Q: The target is a PepSY domain-containing protein from the Rhizobium/Agrobacterium group: MFKTALAGALTLAALSSLALSSPALADDDNAACTKEPKAKWMTTEAISAKAVAAGYKDVKKVKVEGTCYEVYAKTAKNERAEVVMNPMTGDVVKVETSE

The starting nanobody, numbered sequentially along its chain, is: QVQLVESGGGLVQAGGSLRLSCAASGSIFDNNRMGWYRQAPGKERELVAAISRGLSTEYADSVKGRFTISRDNAKNTVYLQMNSLKPEDTAVYYCNFTQTYYSGGTLITDFYWGKGTPVTVSS

The two are predicted to dock like this:
Amino acid sequence: MFKTALAGALTLAALSSLALSSPALADDDNAACTKEPKAKWMTTEAISAKAVAAGYKDVKKVKVEGTCYEVYAKTAKNERAEVVMNPMTGDVVKVETSE
Amino acid sequence: QVQLVESGGGLVQAGGSLRLSCAASGSIFDNNRMGWYRQAPGKERELVAAISRGLSTEYADSVKGRFTISRDNAKNTVYLQMNSLKPEDTAVYYCNFTQTYYSGGTLITDFYWGKGTPVTVSS
Repeated sequence: MFKTALAGALTLAALSSLALSSPALADDDNAACTKEPKAKWMTTEAISAKAVAAGYKDVKKVKVEGTCYEVYAKTAKNERAEVVMNPMTGDVVKVETSE
Repeated sequence: QVQLVESGGGLVQAGGSLRLSCAASGSIFDNNRMGWYRQAPGKERELVAAISRGLSTEYADSVKGRFTISRDNAKNTVYLQMNSLKPEDTAVYYCNFTQTYYSGGTLITDFYWGKGTPVTVSS
């Protein structure tokens, strides 16, 4: 009579969780430009100066759009531009132009 | 809409004085700021002086002690008294009016610029 030994390999998968990587959550929540609160943002005058330094001109309006500033200006070719900028760094994130 | 009317400027010898004025009219909101920027040939436009409706002031370091900004809130008019003028003050001076408001839950700042007032300071 053969006794079958059930070798149950209990692999304790230590779920060492590498669950540290949830940058996607940060992106989804508020990541278009910054996670910093609006109280820390540069002023609309300062962001308009950053837009001019980036080569845009004739700034007419700055809007808060989510976590970004949206700067309404013109390109060097006099095209209307909506310049999406990081309110903490002044980096240009996205530009949409029209005539 | 806001319209700006600039006056003053011209040619003056070094050490002299000029007074610039800028009157704003139209749809003016309480949270506004007026001032001047200047642009010399081959240079970027720079802030010279600004003043809030609450009379808080800001000056470029290069003009402190020589220029004085003031405003008349009843007339929505800003004044720049420029004393002890130097050749380096030669530029086109642009009146600037900004106002900040909410529309549709969004914070907006509108920027208005004057046509510019030439100032020349000869040696």

A: All structures and binding outcomes discussed here are computed predictions, not measurements.

Q: What happens when the binder's Thr109, in CDR3, changes to Val?

A: Predicted binding is about the same, so the starting design remains the running best. Val keeps the backbone hydrogen bond with the target's Val62 and still rests against its Thr44, but has no hydroxyl to bond with that residue. Binder Thr98 also loses its hydrogen bond to target Glu45. Neither lost bond appears essential.

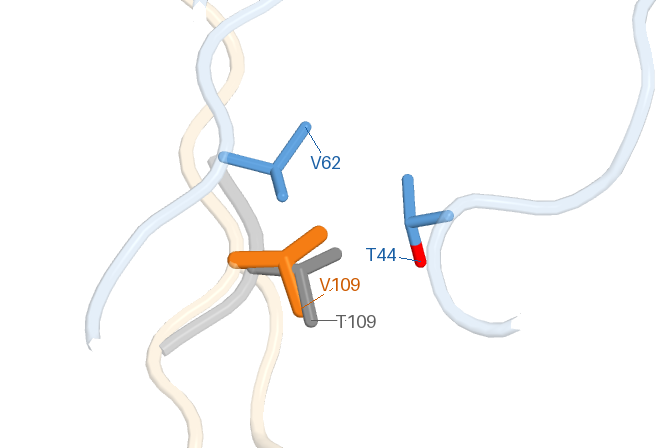
Thr109 to Val beside target Thr44 and Val62, with the old side chain gray, the new one orange and target residues blue. Dashes in these pictures mark polar contacts in a single prediction; the description keeps to bonds found in a majority of the models.

Q: What about Asp30 to Pro in CDR1 with Leu107 to Gln in CDR3?

A: The pair is expected to help, and this candidate becomes the running best. Position 30 has no lasting target contact either way, while Gln107, like Leu, lies against the target's Val64 and pairs with its backbone. The contacts don't explain the gain, and neither substitution can be credited alone.

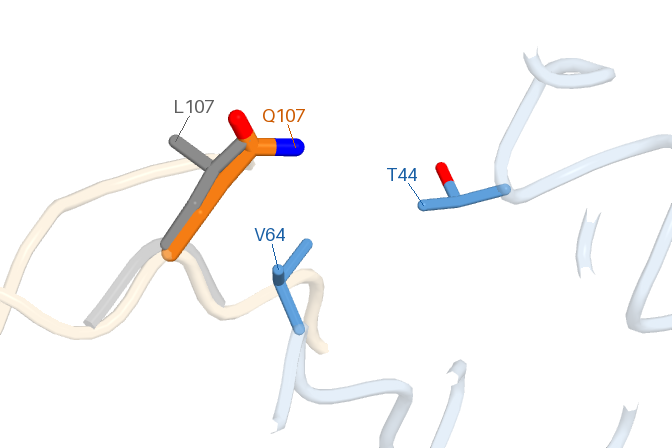
Leu107 to Gln, with target Thr44 and Val64.

Q: And Thr106 to Val with Gln107 to Glu, both in CDR3?

A: Little change in binding is expected, so neither is kept. Val106 still leans on the target's Lys63. Glu107 preserves the contacts with target Val64 and adds a salt bridge to target Lys38, yet the pair brings no net benefit.

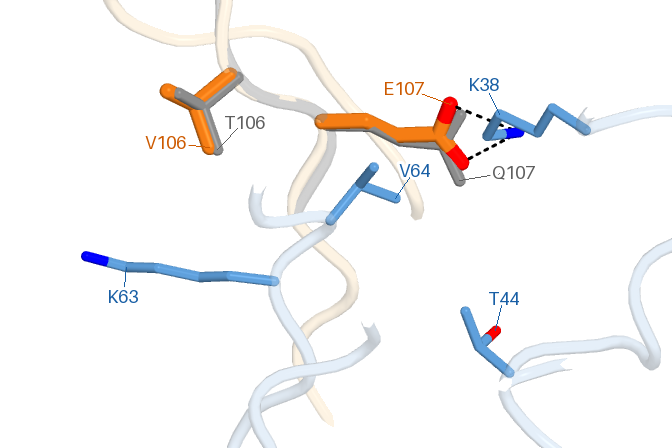
Thr106 to Val and Gln107 to Glu, with target Lys38, Thr44, Lys63 and Val64.

Q: Further along that loop, how does Ile108 to Val with Thr109 to Asn fare?

A: It is predicted to impair binding severely. In the running best, Ile108 sits against the target's Lys61 and Lys63, and Thr109 engages its Thr44 and Val62. This candidate cannot be placed reliably on the target. A smaller hydrophobic side chain at 108, or Asn's weaker preference for an extended backbone, could contribute.

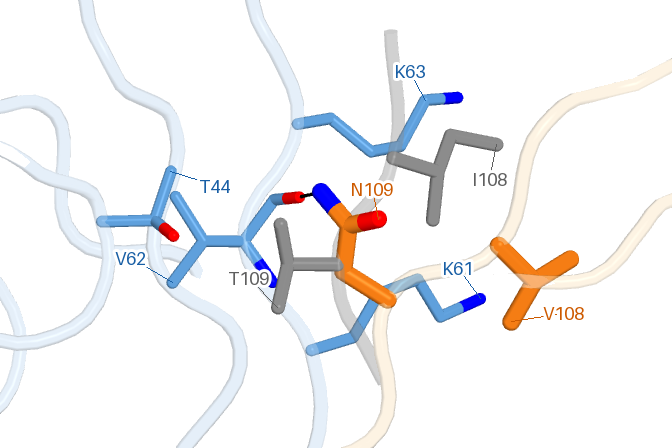
Ile108 to Val and Thr109 to Asn, with target Thr44, Lys61, Val62 and Lys63.

Q: What of Ile108 to Leu with Asp110 to Pro?

A: This is expected to hurt badly, with no trustworthy bound arrangement emerging. Pro cannot reproduce Asp110's salt bridge to the target's Lys61 and may distort the neighboring backbone pairing. Leu also changes the shape at 108, so the cause is unresolved.

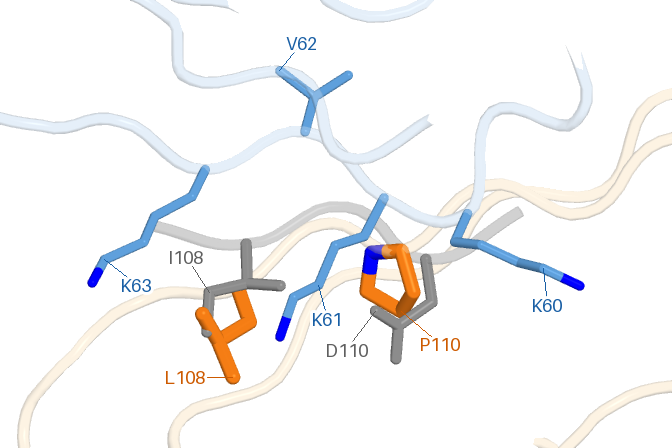
Ile108 to Leu and Asp110 to Pro, with target Lys60 through Lys63.

Q: How about Tyr101 to Thr, earlier in CDR3?

A: The substitution is predicted to impair binding. Tyr101 only grazes the target's Lys61, and Thr makes no persistent contact. The binder's Asp110 also loses its salt bridge to that lysine, so the ring may help organize the loop.

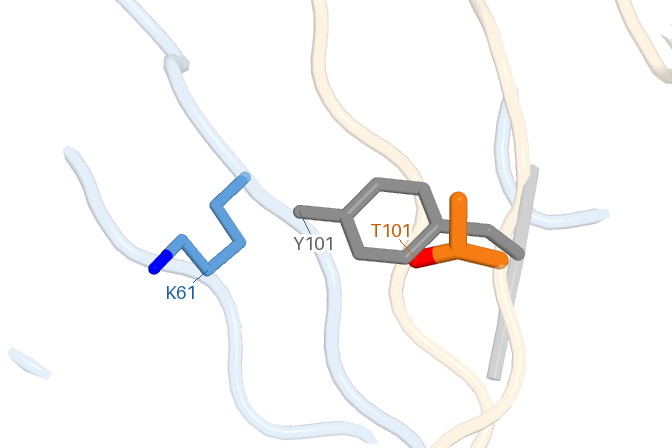
Tyr101 to Thr, with target Lys61.

Q: What does Thr106 to Lys do?

A: It is expected to hurt. Thr106 rests on the target's Lys63, whereas Lys lies against its Glu65 and forms a salt bridge there. The new charge pair may not make up for leaving Lys63.

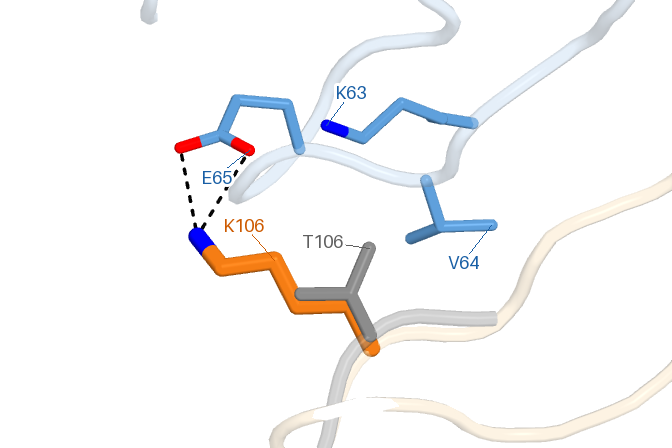
Thr106 to Lys, with target Lys63, Val64 and Glu65.

Q: And Thr98 to Leu, near the start of CDR3?

A: Binding is predicted to improve, and Leu98 joins the running best. Thr98 was by now only brushing the target's Glu45, in a helix. Leu settles against it, and the binder's framework Tyr37 gains a hydrogen bond to it. The larger side chain may hold the glutamate's carbon stem while leaving its charged tip available.

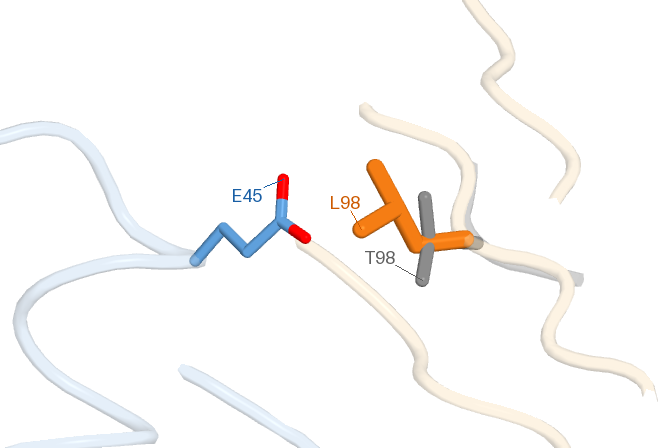
Thr98 to Leu, with target Glu45.

Q: Over in CDR1, what about Phe29 to Lys?

A: The prediction is essentially unchanged, and Phe stays. Neither side chain touches the target consistently, which may be why such different chemistry is tolerated.

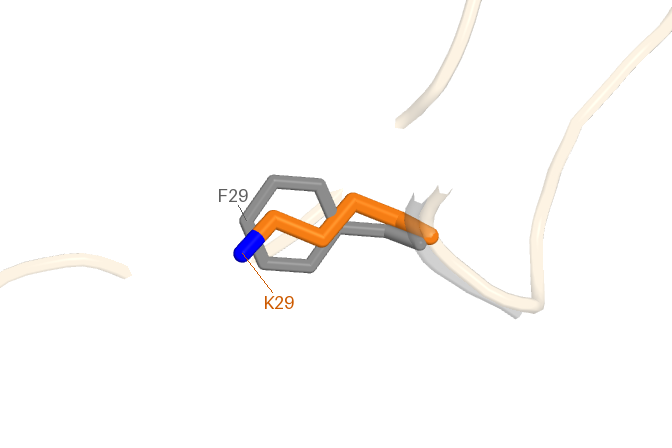
Phe29 to Lys, with no target residue near enough to draw.

Q: What follows from Asp110 to Glu?

A: Expected binding stays about level, so Asp is retained. The salt bridge to the target's Lys61 gives way to glancing contacts with its Lys60 and Lys61. The binder shifts, and its Ile108 loses contact with target Lys63. That salt bridge seems dispensable.

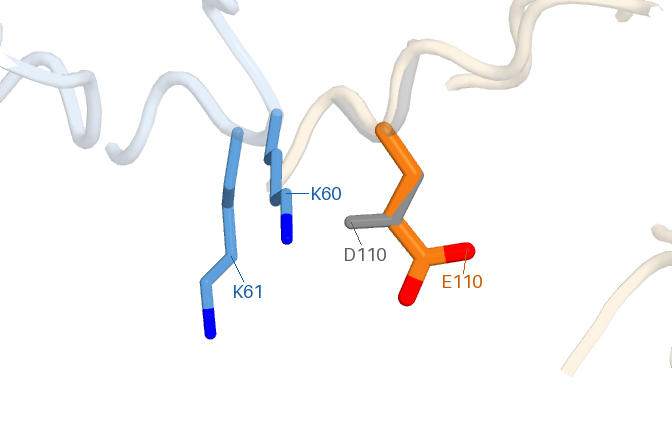
Asp110 to Glu, with target Lys60 and Lys61.

Q: And its CDR3 neighbor, Phe111 to Leu?

A: That is predicted to impair binding greatly. Phe111 spans the target's helix residues Glu45 and Ser48 and its stretch from Val59 to Val62. Leu keeps the backbone bond to Lys60 and still touches Val59 through Lys61, but loses the helix and Val62. It seems too small to fill the site.

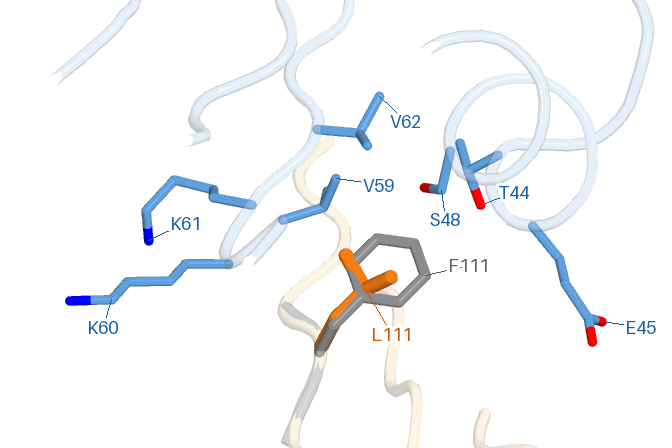
Phe111 to Leu, with target Thr44, Glu45, Ser48 and Val59 through Val62.

Q: How does Gln107 to Met with Thr109 to Ile compare?

A: Together they are expected to hurt a great deal. The model finds no dependable placement, leaving the former contacts with target Val64, Thr44 and Val62 uncertain. Since Val was tolerated at 109, losing the hydroxyl is an unlikely explanation by itself. Ile's extra bulk or Met107 could be responsible.

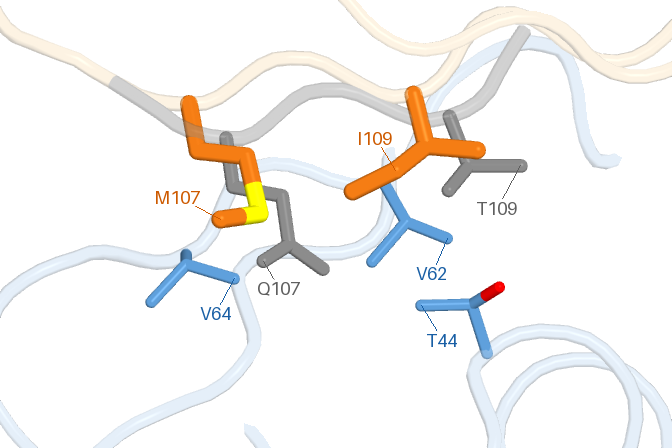
Gln107 to Met and Thr109 to Ile, with target Thr44, Val62 and Val64.

Q: What about Phe111 to His?

A: His is predicted to impair binding sharply, and its contacts cannot be assigned with confidence. Its smaller, more polar ring probably substitutes poorly for Phe between the target's helix and strand. Being aromatic is apparently not enough.

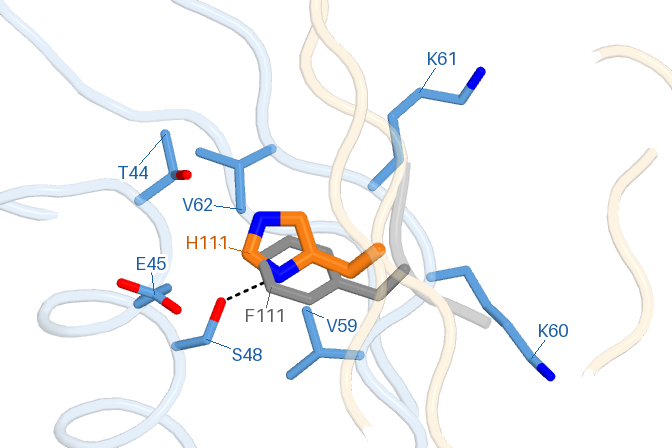
Phe111 to His, with target Thr44, Glu45, Ser48 and Val59 through Val62.

Q: What if Tyr101 to Asn accompanies Ile108 to Thr?

A: The combination is expected to hurt severely. Asn101 loses the faint touch on the target's Lys61, while Thr108 reaches that lysine but no longer target Lys63. A small polar residue probably covers their carbon chains poorly, though replacing Tyr101 was also unfavorable on its own.

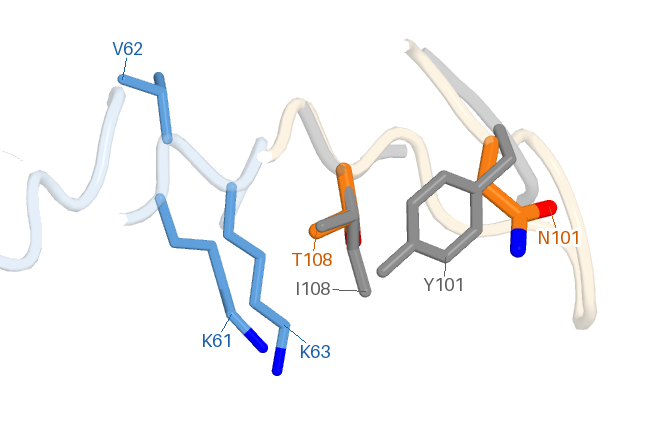
Tyr101 to Asn and Ile108 to Thr, with target Lys61, Val62 and Lys63.

Q: And Thr106 to Ser?

A: No real difference in binding is predicted, so Thr stays. Ser maintains the contact with the target's Lys63, suggesting that Thr's methyl group matters little.

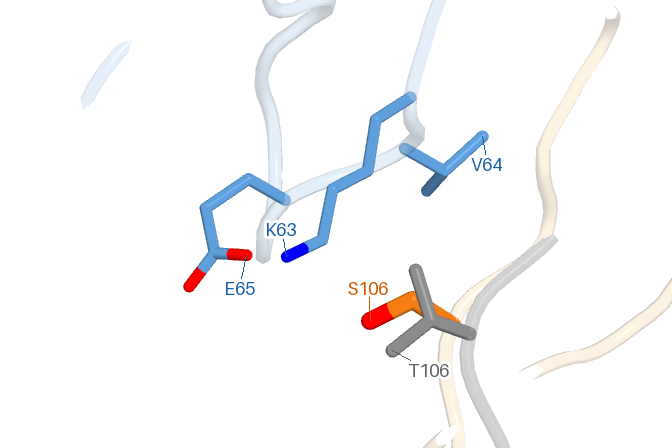
Thr106 to Ser, with target Lys63, Val64 and Glu65.

Q: How about Ile108 to Lys with Thr109 to Phe?

A: This candidate is predicted to impair binding heavily and yields no credible complex. Lys would put a positive charge beside the target's Lys61 and Lys63, and Phe might crowd its Thr44. Their effects cannot be separated.

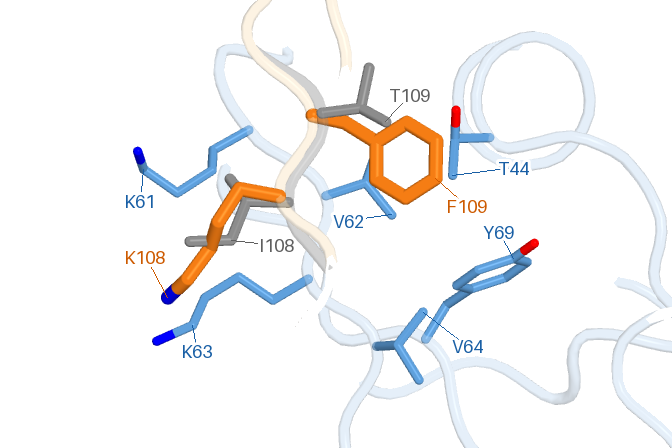
Ile108 to Lys and Thr109 to Phe laid onto the running best's pose, with target Thr44, Lys61 through Val64 and Tyr69.

Q: In CDR1, what does Arg33 to Trp do?

A: It is expected to hurt greatly. Arg33 forms a salt bridge with the target's Glu45, whereas uncharged Trp finds no stable contact. This particular charge pair appears important.

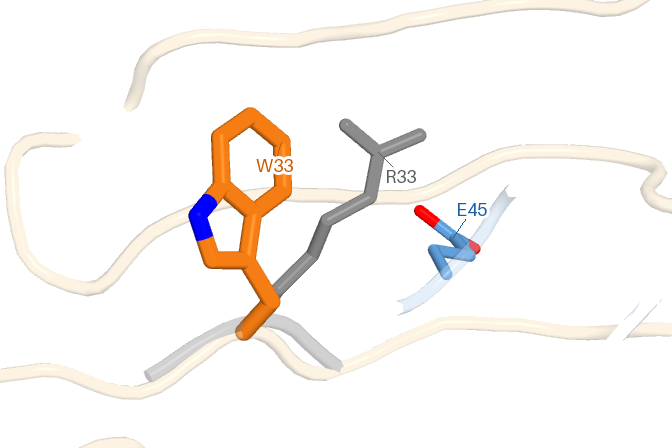
Arg33 to Trp, with target Glu45.

Q: And Ile108 to Trp?

A: Trp is predicted to improve binding and enters the running best. It still lies on the target's Lys61 and Lys63 and now reaches its Tyr72. Binder Thr106 gains a hydrogen bond to the backbone of target Val64, although binder Asp110 loses its salt bridge. The broad ring plausibly suits a surface made of lysine stems and a tyrosine.

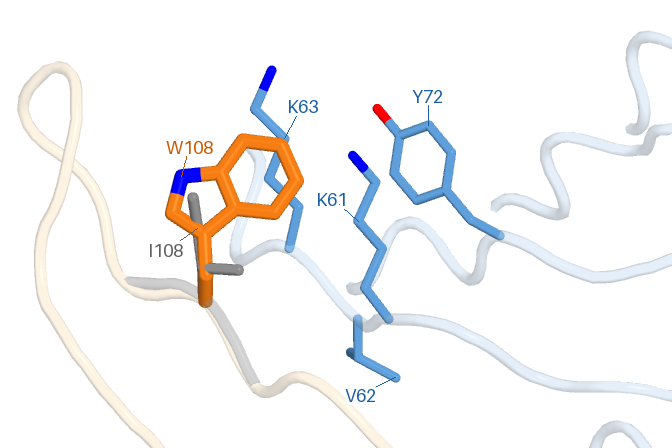
Ile108 to Trp, with target Lys61, Val62, Lys63 and Tyr72.

Q: What about Gln107 to Leu with Trp108 to Ile, restoring both starting residues?

A: The reversal is expected to hurt. Position 107 keeps its contacts with the target's Val64, but 108 no longer reaches target Tyr72. The binder's Asp110 regains its salt bridge, while its Tyr37 and Thr106 lose their hydrogen bonds. This fits a preference for Trp108, without isolating the effect at 107.

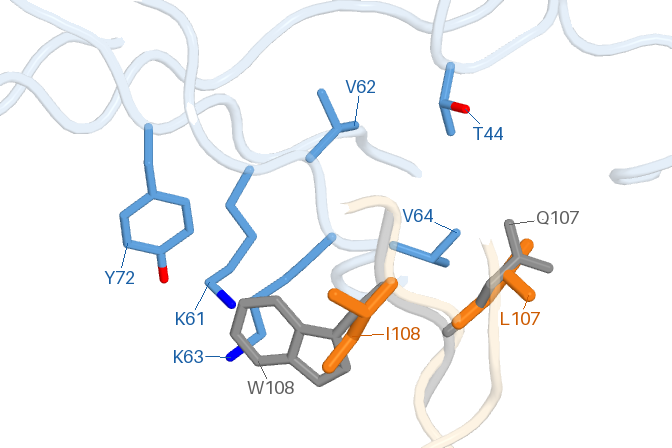
Gln107 to Leu and Trp108 to Ile, with target Thr44, Lys61 through Val64 and Tyr72.

Q: Which design is best overall?

A: The one carrying Asp30 to Pro, Thr98 to Leu, Leu107 to Gln and Ile108 to Trp, which is predicted to bind far better than the start, with a confidently modelled interface: QVQLVESGGGLVQAGGSLRLSCAASGSIFPNNRMGWYRQAPGKERELVAAISRGLSTEYADSVKGRFTISRDNAKNTVYLQMNSLKPEDTAVYYCNFLQTYYSGGTQWTDFYWGKGTPVTVSS

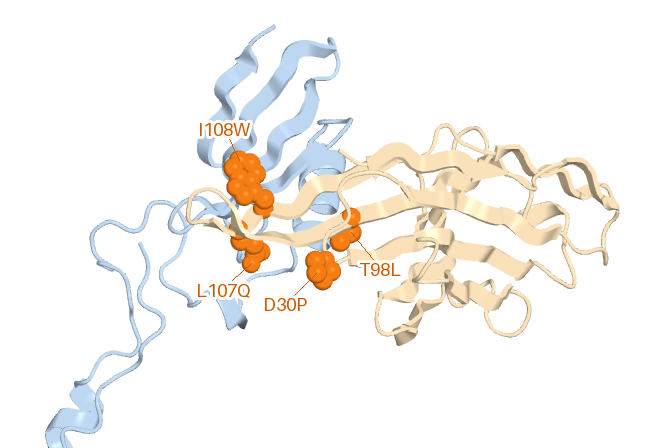
The whole final complex, with the target pale blue, the binder pale orange and side chains that differ from the start as orange spheres.

Q: What does this target want from a binder?

A: The predictions favor a CDR3 that runs along the target's strand, with binder positions 107, 109 and 111 pairing backbone to backbone with target Val64, Val62 and Lys60. They favor two large aromatic side chains on that stretch: Trp108 over the target's Lys61, Lys63 and Tyr72, and Phe111 between its helix and strand. Around target Glu45, they favor the binder's positive Arg33, hydrophobic Leu98 and hydrogen-bonding Tyr37.

Elsewhere on the binder, they favor keeping Tyr101, a small residue at 106 and Thr or Val at 109. They argue against Leu or His at 111, Trp at 33 and Lys at 106. Smaller or charged residues at 108, bulkier ones at 109 and Pro at 110 are also suspect, though seen only in paired substitutions. Added salt bridges bring no predicted gain in these candidates, whereas both single substitutions expected to help extend side-chain packing against the target.